# Pairing a minibinder with the edge of an S-Ena sheet

The edge of a beta sheet poses two chemical problems. Its backbone offers hydrogen bonds that almost any strand could make, while its side chains mix greasy and polar groups that a partner must match more particularly. Here the edge belongs to the S-Ena type endospore appendage of Bacillales, and the partner is a 73-residue minibinder. All structures and binding outcomes below are computed, not measured.

Target: MKKLICIHRCVPINQKCDDTTTQTYFYVASNSNIKNPSGTITIINNSKSCTMHITVSNSVNGHEEIDVAPNSSFTAIVANIESVKILCKGQSNNDLYCTGSMQLDIHYTLMF

Starting binder: DEQIEDAKKVFKRIRKKLKKEGVDNNIFAIFFNLDPGKEKIYELFVIFKFKGKAIVLKYIVRKIGEEFIIEQQ

In silico complex, binder last:
Amino acid sequence: MKKLICIHRCVPINQKCDDTTTQTYFYVASNSNIKNPSGTITIINNSKSCTMHITVSNSVNGHEEIDVAPNSSFTAIVANIESVKILCKGQSNNDLYCTGSMQLDIHYTLMF
Amino acid sequence: DEQIEDAKKVFKRIRKKLKKEGVDNNIFAIFFNLDPGKEKIYELFVIFKFKGKAIVLKYIVRKIGEEFIIEQQ
Repeated sequence: MKKLICIHRCVPINQKCDDTTTQTYFYVASNSNIKNPSGTITIINNSKSCTMHITVSNSVNGHEEIDVAPNSSFTAIVANIESVKILCKGQSNNDLYCTGSMQLDIHYTLMF
Repeated sequence: DEQIEDAKKVFKRIRKKLKKEGVDNNIFAIFFNLDPGKEKIYELFVIFKFKGKAIVLKYIVRKIGEEFIIEQQ
């Protein structure tokens, strides 16, 4: 028997554009070798000048890196998501922010 | 990574509590960082099977200094 668990979350991004600090917005923990959830990630960058450097890690020891330019958005289907991290990149000595949102539509199947 | 270490600490505490309540099988936790630039606030979904049913618990976690306030919703 299967049970499908669906989670939809939209979280704000408001991160200093310091070119060095990475923040983790999504993380999966488990006490065993369980398959991680899969789904769709959408990143909206409303920043005027700062780029969001997105790192999406999966449970099979891989990662994908994507840059989301100012005033741009990105959507991808991702499998077995372990973490989503954002580094806000820009010109040094600016007191600017990456602003926007991260939307996740993820699903996980429990097997009985 | 500070947020990942926080997530691991909170997960361990919740796992210990659930084990005392008879949940000693596989559990799975999803963490969202709700306020990354200011206060440390996390949202946590804990997912497991118990007595043939799928259970999803939701928590709001606030970090104050090095202490965690964990509130089940």

The binder's first strand pairs with target Y25, Y27 and A29, flanked by its helix and further strands. Each mutant is compared with the parent, the best design so far. Replacements are always in the binder.

## The paired strand and its neighbors

What happens with K8Y, F31W and F32G together?

Prediction: affinity is much lower. W31 keeps the backbone pairing with target Y27, but Y8 loses the lysine's contact with that ring. G32 gives up packing against target I7, R9, V11, F26 and L104. Emptying that patch is a likely cause, though three changes share the result.

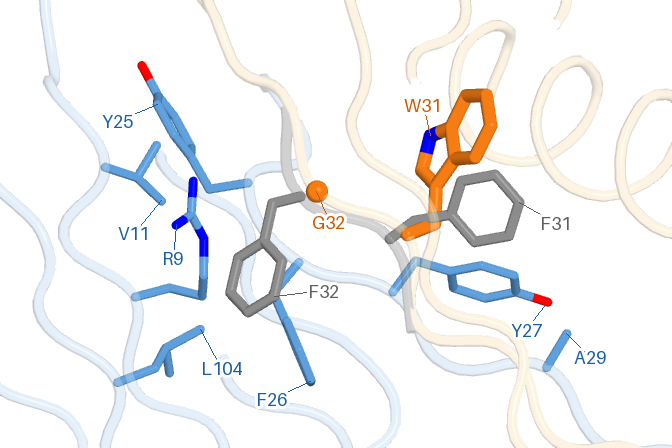
F32G and F31W near target R9, V11, F26 and Y27, with old side chains gray, new ones orange and target residues blue. Each close-up shows one of several predicted models, with close polar atoms joined by dashes; the text counts only contacts that most of the models share.

How does the binder take F11I, F28I and I47E?

Prediction: the combination is damaging. In the helix, I11 loses most of the ring's contact with the target's A29–N31 loop, while I28 still meets target V28 and Y108. E47 hydrogen-bonds to Y108 but puts a charge beside target I5 and L110, which may be costly.

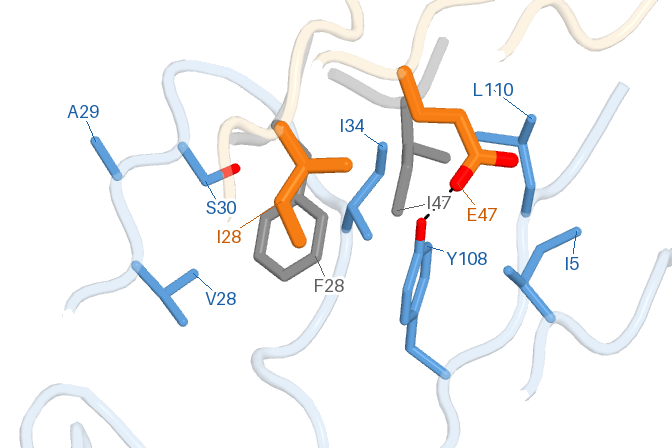
F28I and I47E among target I5, V28, Y108 and L110.

What about I47Y with K53E?

Prediction: affinity is lower. Y47 trades target L110 for I5, I7 and Y108, and position 53 loses a marginal touch on target F112. Binder I30, F32 and E43 each lose a contact, so the larger ring may disturb its neighbors.

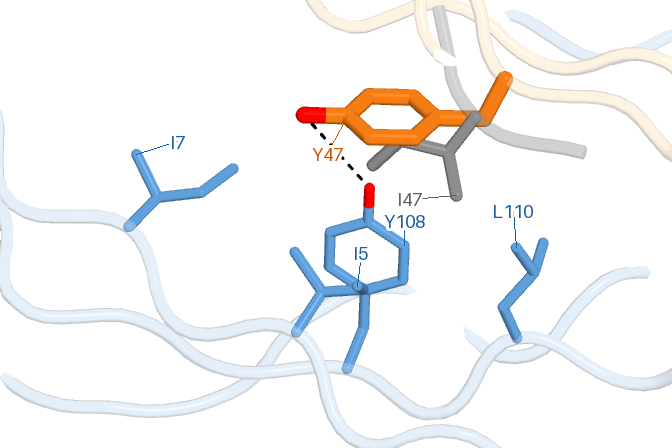
I47Y beside target I5, I7, Y108 and L110.

Do D35E, P36V and I41E matter?

Prediction: they are tolerated. Positions 35 and 41 make no lasting target contact before or after. V36 drops the proline's packing on target Q23 and Y25, which appears dispensable.

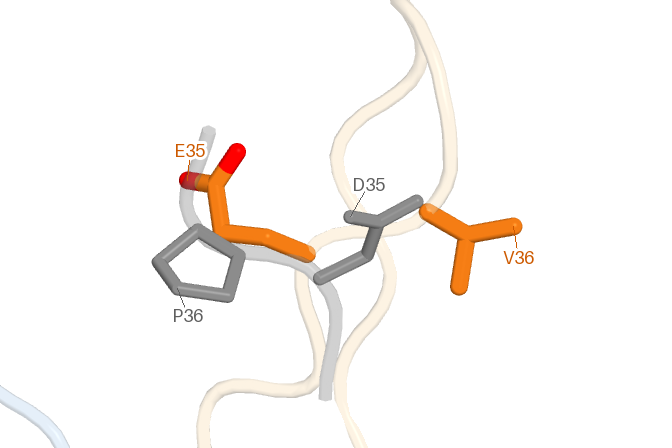
P36V and D35E, with the old binder laid onto the new pose and no target residue close enough to draw.

What follows from F45L and K53H?

Prediction: affinity is about unchanged. On the second strand, L45 keeps target I7 but lets go of R9, and H53 only grazes target F112, as the lysine did. A smaller hydrophobe seems adequate at 45.

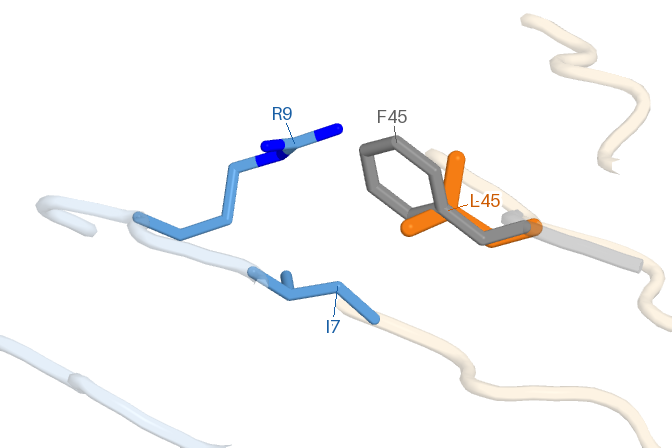
F45L next to target I7 and R9.

## The helix and the two ends of the strand

How do F11L, N33M and K49M fare?

Prediction: the set is damaging. L11 only brushes target A29. Both methionines keep some packing but lose hydrogen bonds to the target backbone, M33 at T24 and M49 at M111. Those bonds may account for the drop.

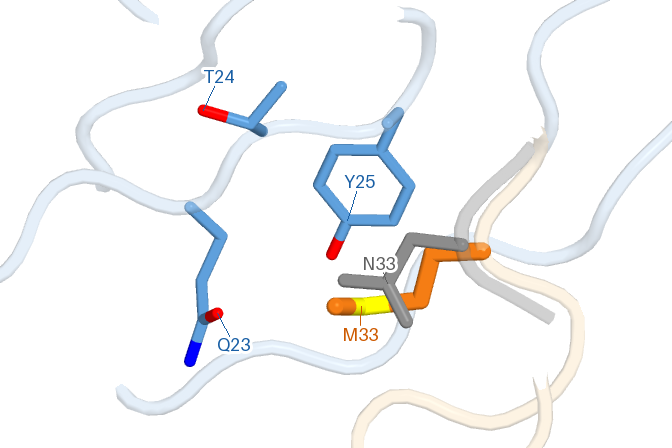
N33M alongside target Q23, T24 and Y25.

What if F11L comes with Q3N and F28Q?

Prediction: affinity is higher, and this mutant becomes the parent. N3 loses a hydrogen bond to target Q23, and L11 packs only on target A29. Where F28 simply packed on target V28, P37 and Y108, Q28 both packs and hydrogen-bonds, reaching the target's I34 backbone, N36 and Y108. An amide plausibly suits this partly polar corner, although its effect is not isolated.

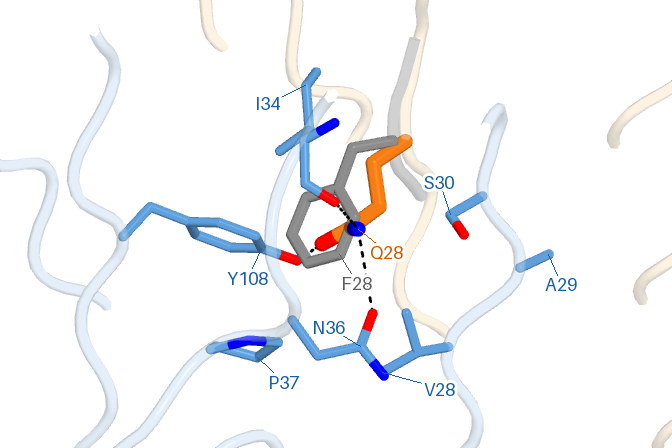
F28Q among target V28, I34, N36 and Y108.

Do N26D and F32Y shift anything?

Prediction: affinity holds level. In the loop before the strand, D26 keeps the hydrogen bond to the backbone of target N33. Y32 covers the same target residues as the phenylalanine, R9, V11, F26 and L104, so there appears to be room for a hydroxyl.

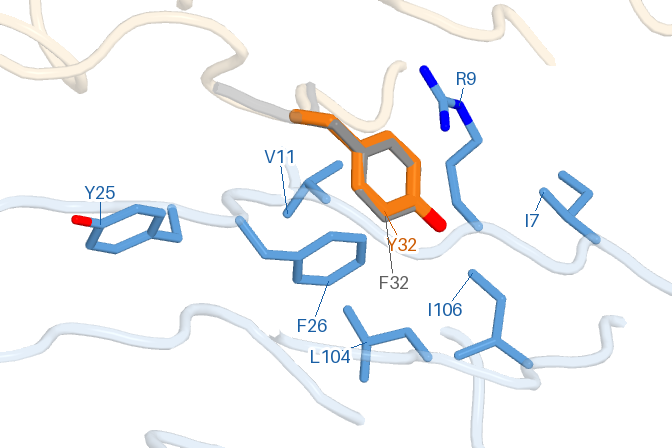
F32Y against target R9, V11, F26 and L104.

And A29I with F32Q?

Prediction: affinity falls sharply. I29 preserves the backbone pairing with target A29. Q32 reaches target R9 and V11 but leaves F26 and L104, and binder Q28 loses two hydrogen bonds. As with glycine, losing the ring at 32 is a likely culprit.

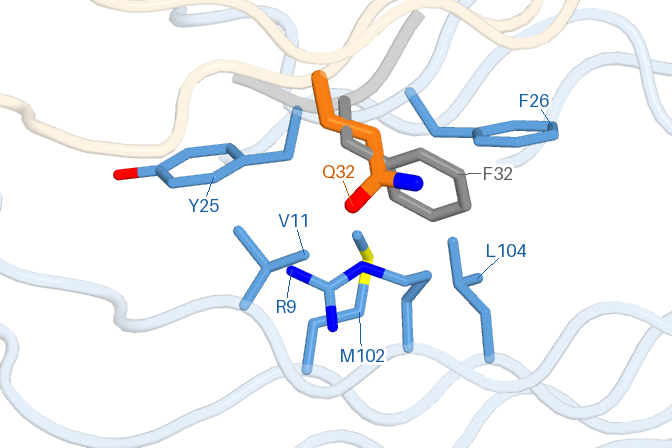
F32Q near target R9, V11, F26 and L104.

What do F31N and K38R do?

Prediction: they are damaging. N31 still pairs with the backbone of target Y27, and R38 loses only a glancing contact with target N14. The contacts explain little, though asparagine generally favors a strand less than phenylalanine does.

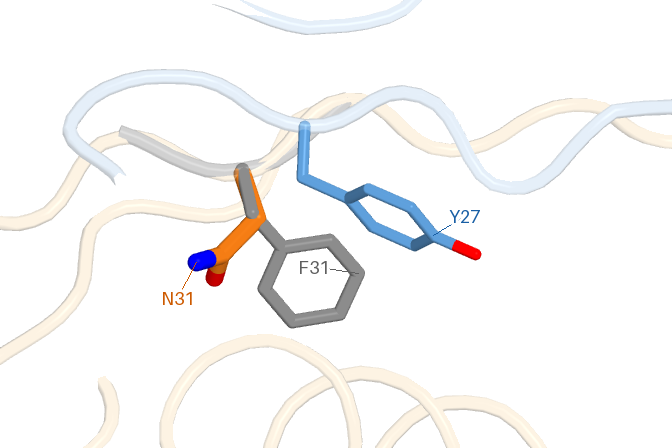
F31N opposite target Y27.

How does the third strand respond to K53T and A54W?

Prediction: both are tolerated together. T53 makes no lasting contact. W54 keeps target K3, exchanges I5 and F112 for I34 and L110, and hydrogen-bonds to the target's M111 backbone. Binder K49 loses its own bond there, so gains and losses may cancel.

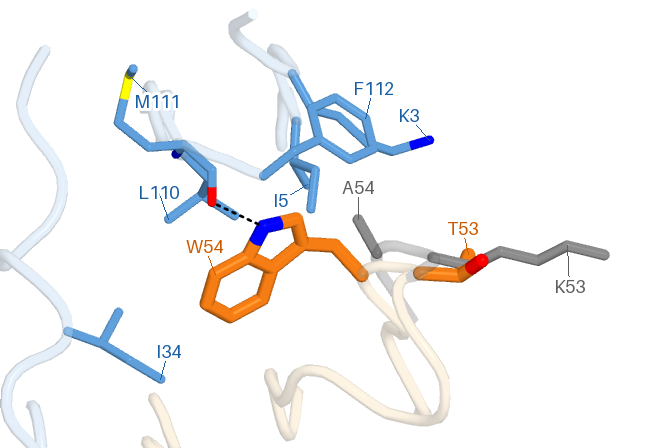
A54W and K53T near target K3, L110, M111 and F112.

Where do Q28T, F31K and K53M lead?

Prediction: affinity is far lower. The shorter T28 retains target Y108 but loses the glutamine's bonds to target I34 and N36. K31 keeps its backbone pairing, and M53 scarcely meets target F112. The shorter reach at 28, the lost ring at 31, or both could be responsible.

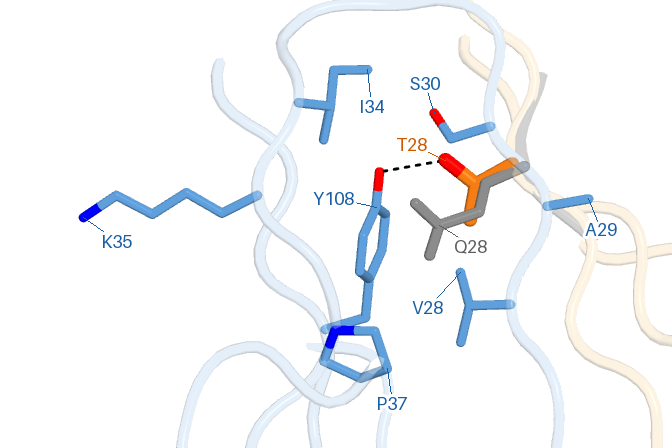
Q28T beside target V28, I34 and Y108.

What does N26D do when paired with N33L?

Prediction: the pair is advantageous and gives the new parent. D26 adds a hydrogen bond to target S32. L33 gives up the bond to the target's T24 backbone but packs on target Q23 as well as Y25. N26D made no difference alongside F32Y, which hints that leucine contributes. Methionine, in a mutant that fared worse, did not gain Q23.

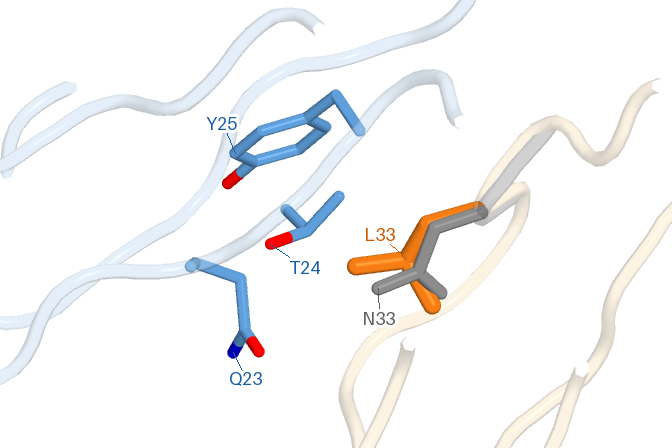
N33L alongside target Q23, T24 and Y25.

What comes of D26L and F31R?

Prediction: they are severely damaging. L26 cannot make side-chain hydrogen bonds and loses the hold on target S32 and N33. R31 keeps its backbone pairing but loses the ring's packing on target A29, and binder L11 also leaves the target. Either replacement could be loosening this end.

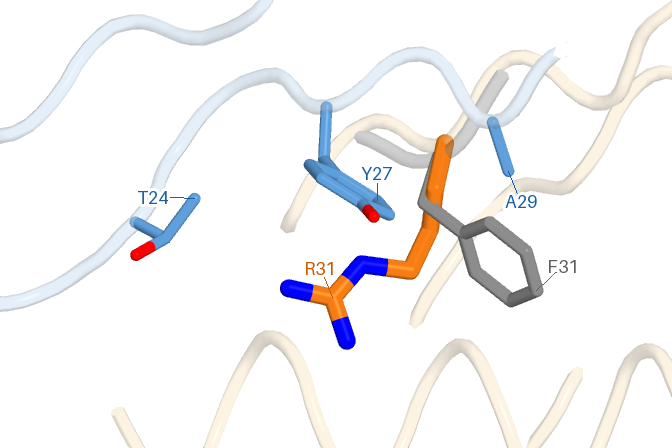
F31R near target Y27 and A29.

## The face of the sheet

Do I30L and F48Y make a difference?

Prediction: affinity is much the same. L30 keeps target F26 and V28 and swaps Y108 for P37, while position 48 stays at the fringe. Either aliphatic shape seems to serve at 30.

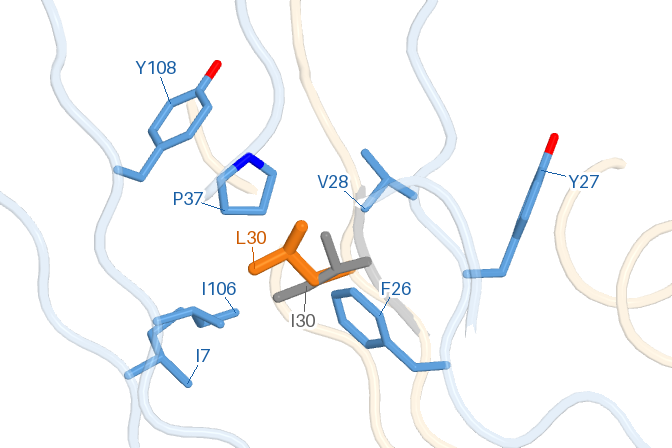
I30L among target F26, V28, P37 and Y108.

How about Q28I, F32Y and K58R?

Prediction: the trio is tolerated. I28 replaces the glutamine's hydrogen bonds with packing on target V28 and S30, and still meets Y108. Y32 keeps the ring's contacts, and R58 approaches the like-charged target R9. Hydrogen bonding at 28 thus seems optional when packing can substitute.

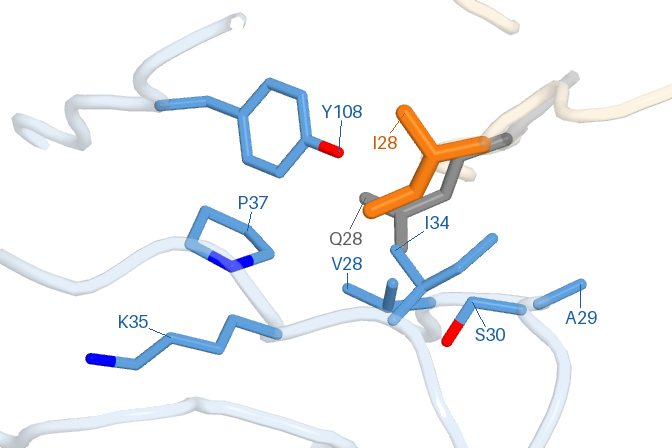
Q28I beside target V28, S30 and Y108.

What is the effect of I27S, F32Y and F50R?

Prediction: affinity stays about level. S27 turns faint loop contacts into a backbone hydrogen bond with target S30, and position 50 remains out of contact. Y32 again preserves the aromatic packing.

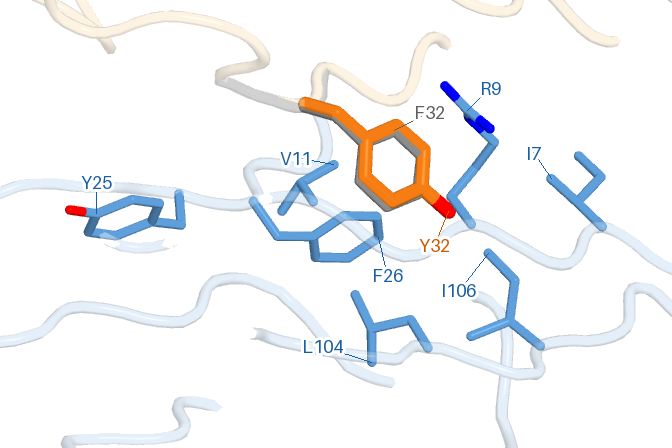
F32Y against target R9, V11, F26 and L104.

What happens with F45A and A54S?

Prediction: affinity is much lower. A45 loses both target I7 and R9, and S54 slips from packing on target K3 to light touches. Since leucine held I7 and was tolerated, uncovering that residue is a plausible cause, though the serine may contribute.

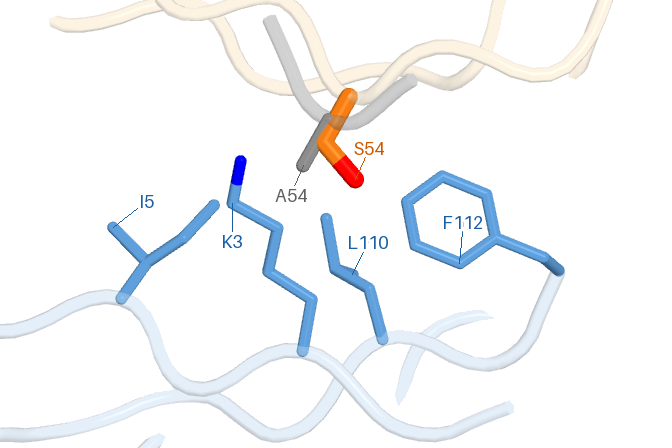
A54S near target K3, I5, L110 and F112.

## The whole interface

The best design carries Q3N, F11L, N26D, F28Q and N33L. Its modelled interface is confident, and its predicted affinity is much higher than the starting binder's.

Final binder: DENIEDAKKVLKRIRKKLKKEGVDNDIQAIFFLLDPGKEKIYELFVIFKFKGKAIVLKYIVRKIGEEFIIEQQ

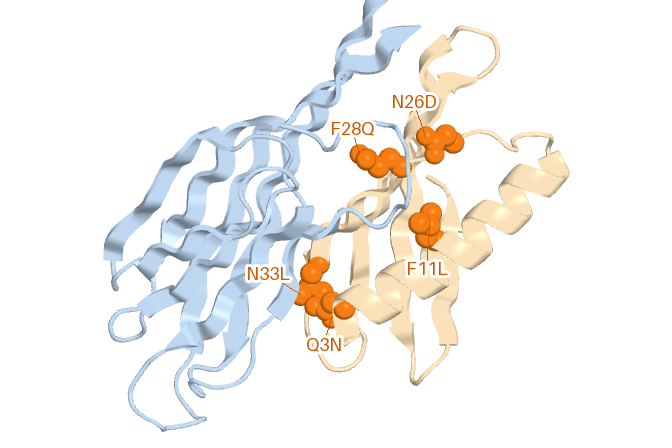
The final complex, with the target pale blue, the binder pale orange and side chains that differ from the start as orange spheres.

The predictions favor a strand that pairs through binder positions 29, 31 and 33, with an aromatic ring at 32 over target V11, F26 and L104. They favor hydrophobes at 30 and 45, isoleucine at 47 and phenylalanine at 31, where every substitute appeared in a poorer mutant. At the strand's ends, they favor a small hydrogen-bonding side chain at 26, glutamine or perhaps isoleucine at 28, and leucine at 33. The best design also retains E43's salt bridge to target R9 and K49's bond to the target's M111 backbone.

They count against glycine or glutamine at 32, alanine at 45, leucine at 26, threonine at 28, and glutamate or tyrosine at 47. Every mutant combined replacements, so these single-position preferences remain inferences.